# Designing a minibinder for a Bacillaceae DUF2642 domain-containing protein

An exposed strand edge offers backbone hydrogen bonds, but a binder that pairs with it must also suit the surrounding side chains. On this target, a DUF2642 domain-containing protein from Bacillaceae, that meant covering nonpolar groups on the strands and an N-terminal helix while accommodating charged residues close by. All structures and binding outcomes described here were computed, and none was measured.

Target sequence: MGLLFRSMLRNMQGTNTVITQVFTKCEETNLFGVTVVSVQENFVIFAGAGSGAGSVYYIRIGDILGIEL

Starting binder, 92 residues: SEEEERRYRSLQRQMAQFPGAEPEVHLVEDEETGRLRAAVTLRKGGRELIIYLDPATVEVALRLLIGSAERSGDEELAEAFRRLYEEWRARQ

Computed backbone of the complex, before any changes:
């Protein structure tokens, strides 16, 4: 059970780990260069890193197809 | 469907950037429902792509990803996805 996608994201919560890309069901909402702020029951809060600092994104967990580190 | 194909296009494009990567498969079955959840991780050159297979989308996702792996000539990846597809079919 320790390999659930939600658990993988929770391990990054509050860290400096940068996700280079988050793949979603709508390509226009794919995220680039973000960190994990909070993993909730049904959604994840991401924040922009580097040039994207200041941006916050709410993405439903069910809409996430994958990530690239 | 065309909408489903569109949803997976960016992931399929990125997957093609990991030729020859040995897929690492993580499979979890929900004991209560019997539904399959899985993650497939590809690693190359310090990069890591994690593909999440949710029970609601797993059939469509696997069919599209098998096709992508076959078109790229990555038989090891195609076989990994085919095995997951057969596991899914065996459960529902």

In the starting model, E48, I50 and Y52 on binder strand 3 formed backbone hydrogen bonds with target L69, I67 and L65, respectively. Binder helix 1 lay across target F23 and its neighbours, while strand 1 reached target L3 and L4. Each trial was made from the running best and compared with it, and all edits refer to binder positions.

## The sheet and the two ends of the target chain

Trial 1 made V28E, on strand 1, and the design was predicted to bind better. Valine had rested against target L4. Glutamate kept that contact and added a hydrogen bond to the L4 backbone. Amide groups near the start of a helix often lack partners, so supplying an acceptor plausibly explained the gain. V28E was carried forward.

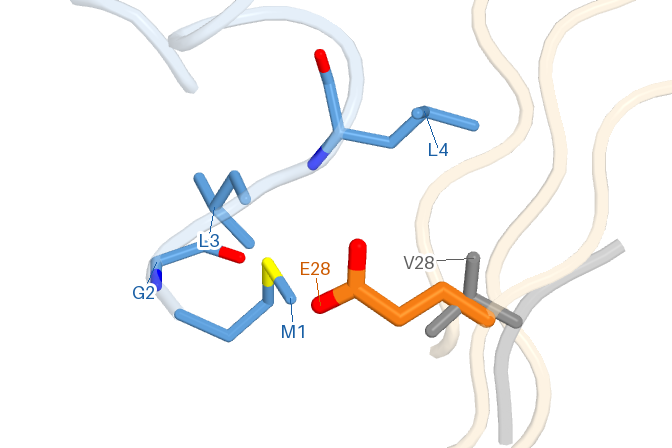
V28E beside target M1, G2, L3 and L4, with the old side chain gray, the new one orange and target residues blue. The close-ups each come from a single predicted structure, whose polar contacts are dashed; the text goes by what most predictions agree on, which may be fewer bonds.

Trial 2, E48W on strand 3, ranked lower than the running best and was dropped. Both residues touched target L69 and paired with its backbone, and binder Y52 even gained contacts with target L65 and G66. The bulky indole may have been awkward to accommodate, but the contacts did not explain the decline.

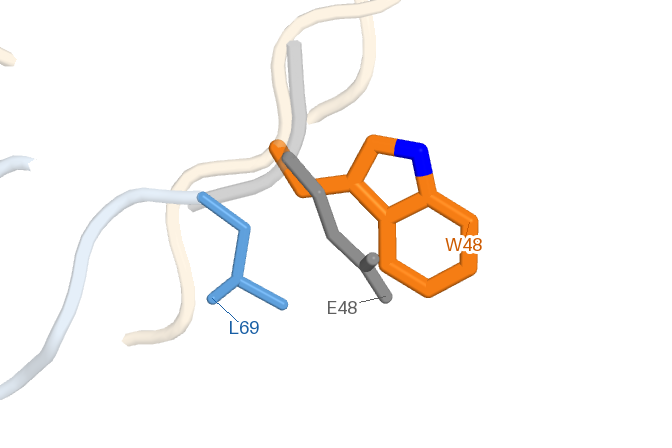
E48W shown with target L69.

In trial 3, R37S on strand 2 had a positive predicted effect. Arginine had only grazed target G2, L3 and L4, and serine retained just a faint contact with G2. With no new interaction to credit, the benefit may have come from removing a long, charged side chain from beside a nonpolar segment. R37S joined the running best.

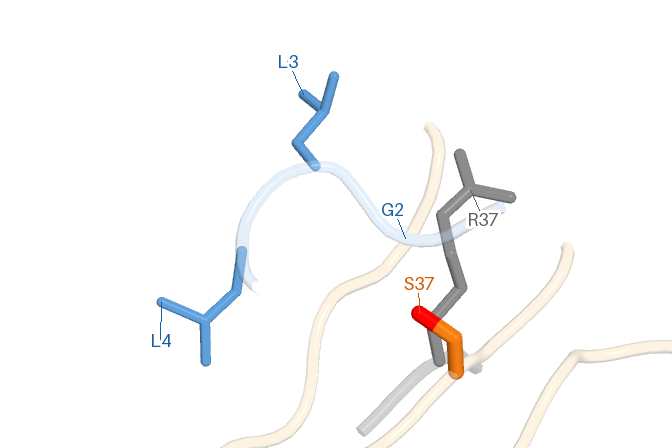
R37S near target G2, L3 and L4.

Trial 4 combined Q12L+A39T and scored above the running best. On strand 2, alanine had scarcely reached target L4, whereas the larger threonine settled against both L4 and M8. Position 12, on helix 1, made no lasting target contact in either form, and binder E48 lost its packing against target L69. Fuller coverage of the target helix was a reasonable explanation, although neither edit was tested alone. Both were kept.

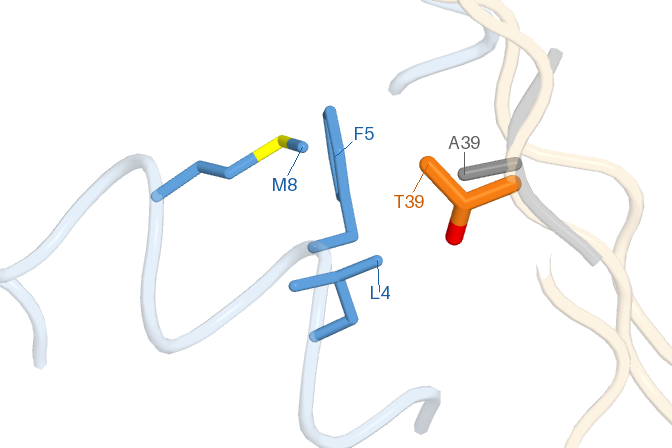
A39T with target L4, F5 and M8.

## Side chains around the target's nonpolar patches

Trial 5 introduced L49V on strand 3, which was predicted to be deleterious. Leucine had contacted both target F23 and E68, but the shorter valine held only E68. Binder E48 regained its packing against target L69, which apparently did not make up for losing the aromatic ring. Leucine stayed.

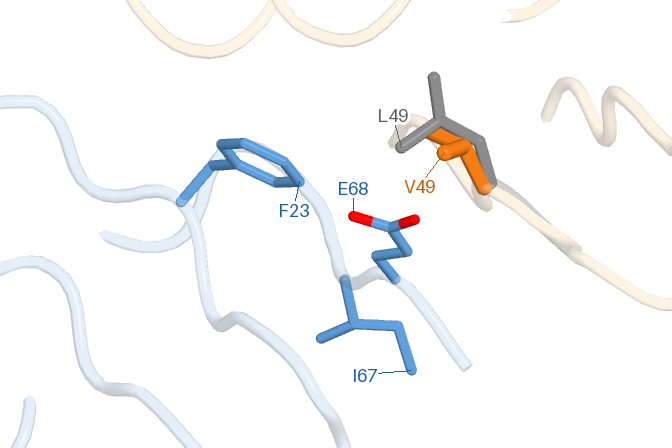
L49V among target F23, I67 and E68.

For trial 6, H26F on strand 1, the prediction was essentially unchanged. Histidine and phenylalanine each lay against target L4, suggesting that either ring could cover it and that extra hydrophobicity added little. The edit was not adopted.

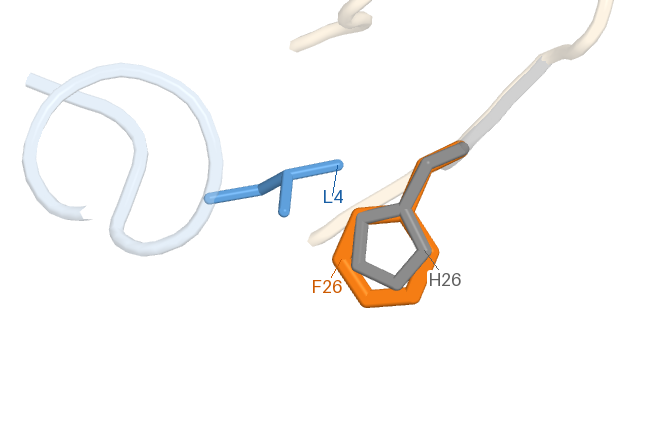
H26F next to target L4.

Trial 7 made Y8M on helix 1 and ranked about level with the running best. Tyrosine had leaned on target L65, which methionine only brushed. Close aromatic contact there therefore seemed dispensable, at least with a nonpolar replacement. The binder kept Y8.

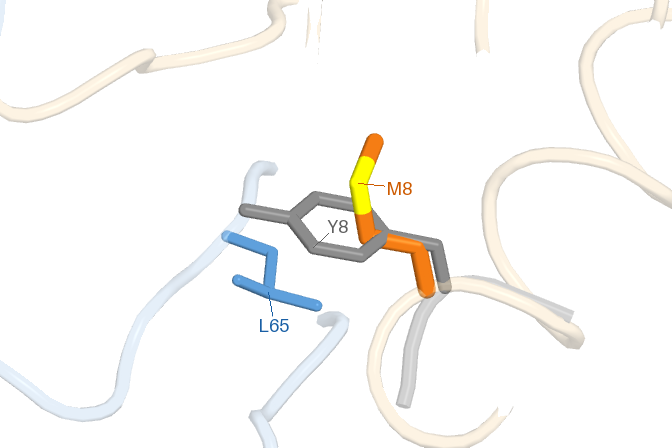
Y8M alongside target L65.

With L49K in trial 8, the design was predicted to bind far worse. Lysine still reached target F23 and E68, but contacts shifted along binder helix 1. There, R7 lost target K25, Y8 lost target L65, and S10 exchanged its hydrogen bond to target N30 for one to the target T24 backbone. Binder L11 and R13 gained packing against target L65 and E27, respectively.

Partly burying a charge beside a phenyl ring probably cost more than the nearby glutamate could repay. Together with L49V, this suggested that position 49 needed both reach and nonpolar character. The edit was discarded.

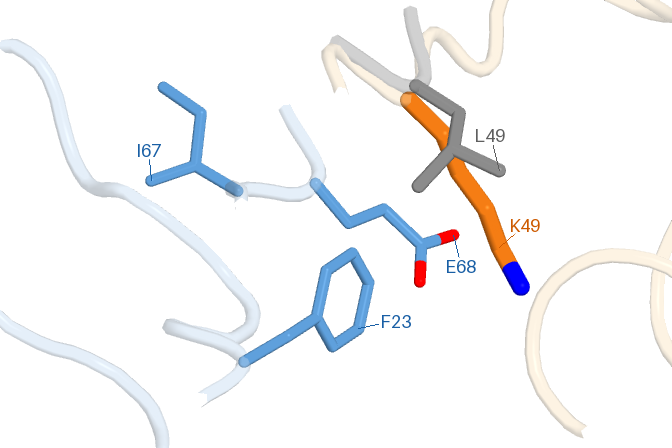
L49K with target F23, I67 and E68.

## The paired strand and its flanks

Trial 9, E48V, was predicted to be neutral. Valine preserved the backbone hydrogen bond with target L69 and restored the packing that glutamate had lost in trial 4. Read alongside E48W, this suggested a position that worked mainly through its backbone and tolerated modest side chains better than a very large one. E48 remained.

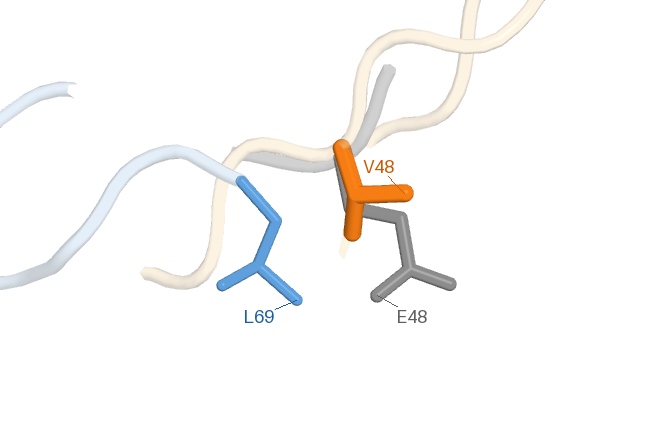
E48V beside target L69.

Trial 10 paired Y8Q+I51M and scored far below the running best. Glutamine gave up tyrosine's contact with target L65, while position 51 on strand 3 only skimmed target L65 and G66 before and after. Binder S10 lost its contacts with target E27 and N30, and binder L11 came away from target F23. Meanwhile, binder E31 gained a backbone hydrogen bond with target M1 and packing against M1 and L3.

A loosened helix 1 may have been responsible, but the penalty could not be assigned to either edit, and Y8M had already weakened the L65 contact without evident cost. Neither edit was kept.

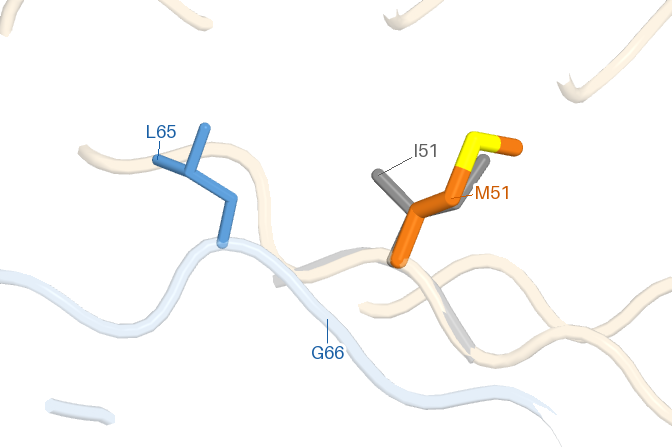
I51M near target L65 and G66.

In trial 11, the predicted effect of T39F+R47N was strongly negative. Phenylalanine touched target L4 and F5, where threonine had touched L4 and M8. On strand 3, asparagine lost arginine's salt bridge to target E68 and made only glancing contact with target L69. Crowding at the target helix, loss of the charge pair, or both could have caused the drop. The running best retained T39 and R47.

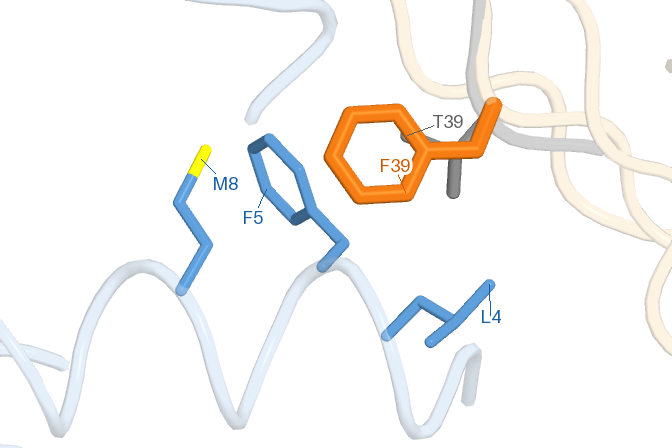
T39F among target L4, F5 and M8.

Trial 12 placed F18H in a binder loop and left the ranking about where it was. Phenylalanine had rested on target E68, which histidine hardly reached, while binder L11 gained contact with target L65. The loop contact was perhaps minor, or its loss was offset. F18 stayed.

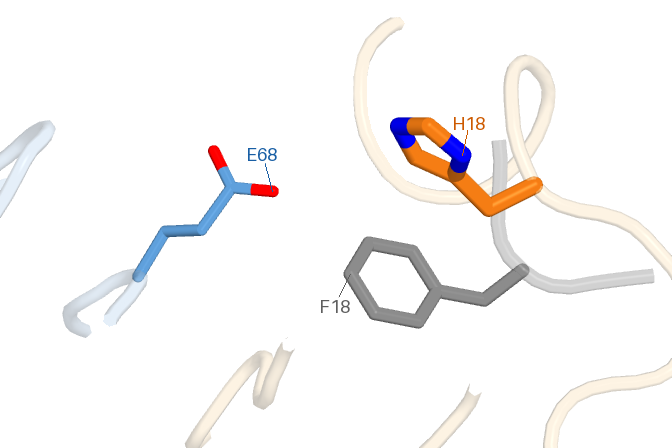
F18H shown with target E68.

## The target's N-terminal backbone

Trial 13 made E28L, and the design was predicted to bind worse. In the running best, glutamate lay against target G2, L3 and L4 and hydrogen bonded to the backbone of both leucines. The replacement had no side-chain acceptor and kept only the packing against L4. Since valine had also ranked below glutamate, hydrogen bonding appeared to matter more here than matching the target's greasy side chains. E28 was retained.

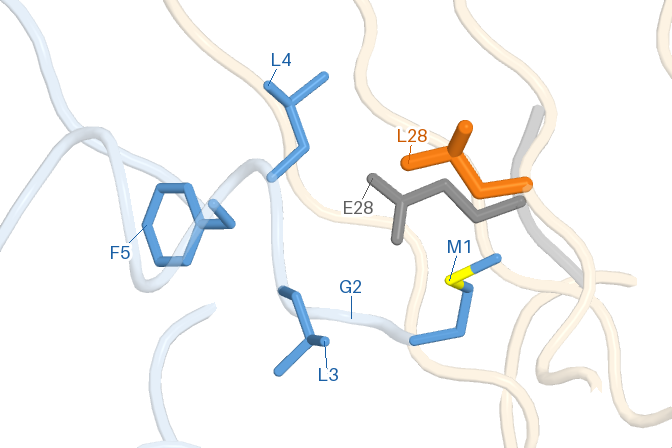
E28L with target M1, G2, L3, L4 and F5.

## The rim of the interface

Trial 14, R7Q on helix 1, scored about the same as the running best. Both side chains lay against target K25. Removing a positive charge near a lysine can relieve repulsion, but any such relief seemed negligible here, and the edit was not carried forward.

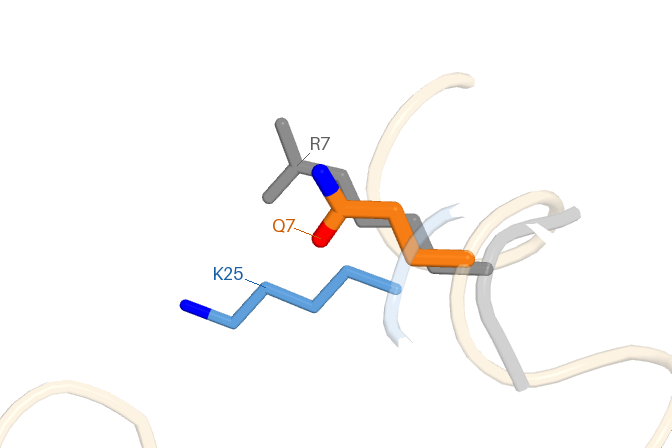
R7Q next to target K25.

R13V, on the same helix, was predicted to be neutral in trial 15. Arginine's salt bridge with target E27 disappeared, and valine made no persistent contact in its place. Salt bridges exposed to water often contribute little because both partners are well solvated when apart, which may have applied here. R13 stayed.

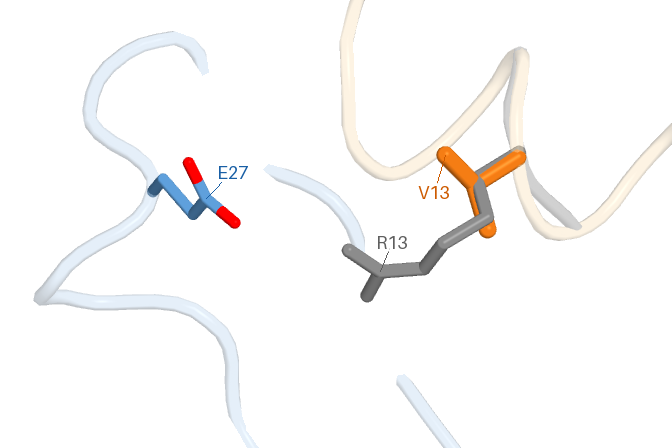
R13V near target E27.

Trial 16 combined T41V+L64I, with no appreciable predicted effect. On strand 2, threonine and the similarly shaped valine each only brushed target M8. Binder position 64, on helix 2, had no stable target contact either way. Binder E28 lost its packing against target G2 but kept its hydrogen bonds, consistent with a largely undisturbed interface. Neither edit was adopted.

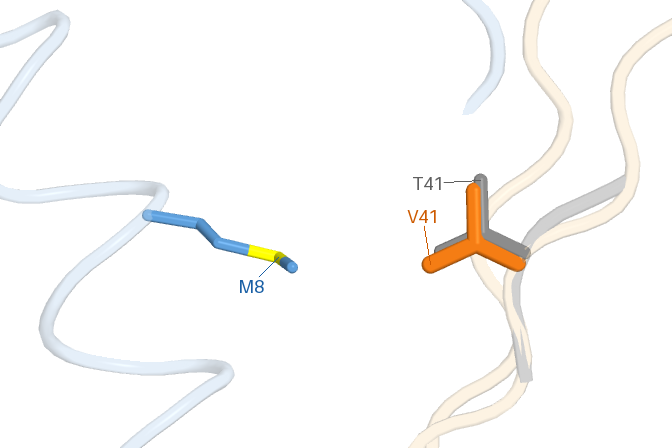
T41V alongside target M8.

Trial 17 made R47K and ranked roughly even with the running best. Lysine formed a salt bridge to target E68 just as arginine had, suggesting that either positive group could serve. R47 was left in place.

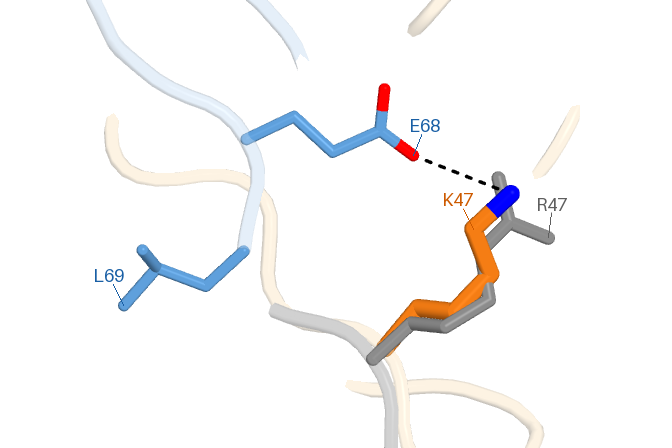
R47K beside target E68 and L69.

## The whole interface

The overall best design came from trial 4 and carried Q12L+V28E+R37S+A39T. It was predicted to bind far better than the start, and its interface was modelled with confidence.

Final binder sequence: SEEEERRYRSLLRQMAQFPGAEPEVHLEEDEETGRLSATVTLRKGGRELIIYLDPATVEVALRLLIGSAERSGDEELAEAFRRLYEEWRARQ

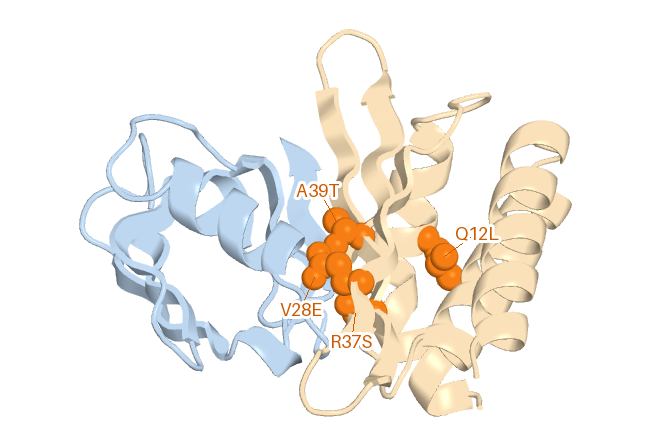
The whole final complex, with the target pale blue, the binder pale orange and side chains that differ from the start as orange spheres.

The predictions favored a binder whose strand 3 paired with the target backbone through positions 48, 50 and 52, with I50 and Y52 also covering target F5. Around target F23, they favored a nonpolar side chain with leucine's reach at binder position 49, accompanied by S10, L11 and Q14 from helix 1. At the target's N-terminus, the preferred binder residues were a hydrogen-bond acceptor, glutamate, at 28 and a small serine at 37. Threonine at 39 and a positive charge at 47 also belonged to the best-ranked designs, though their individual contributions were not isolated.

Binder positions 7, 13, 18 and 26 tolerated the replacements tried. The predictions argued against a shorter side chain or, especially, a lysine at 49, a purely nonpolar side chain at 28, tryptophan at 48, and the combinations Y8Q+I51M and T39F+R47N.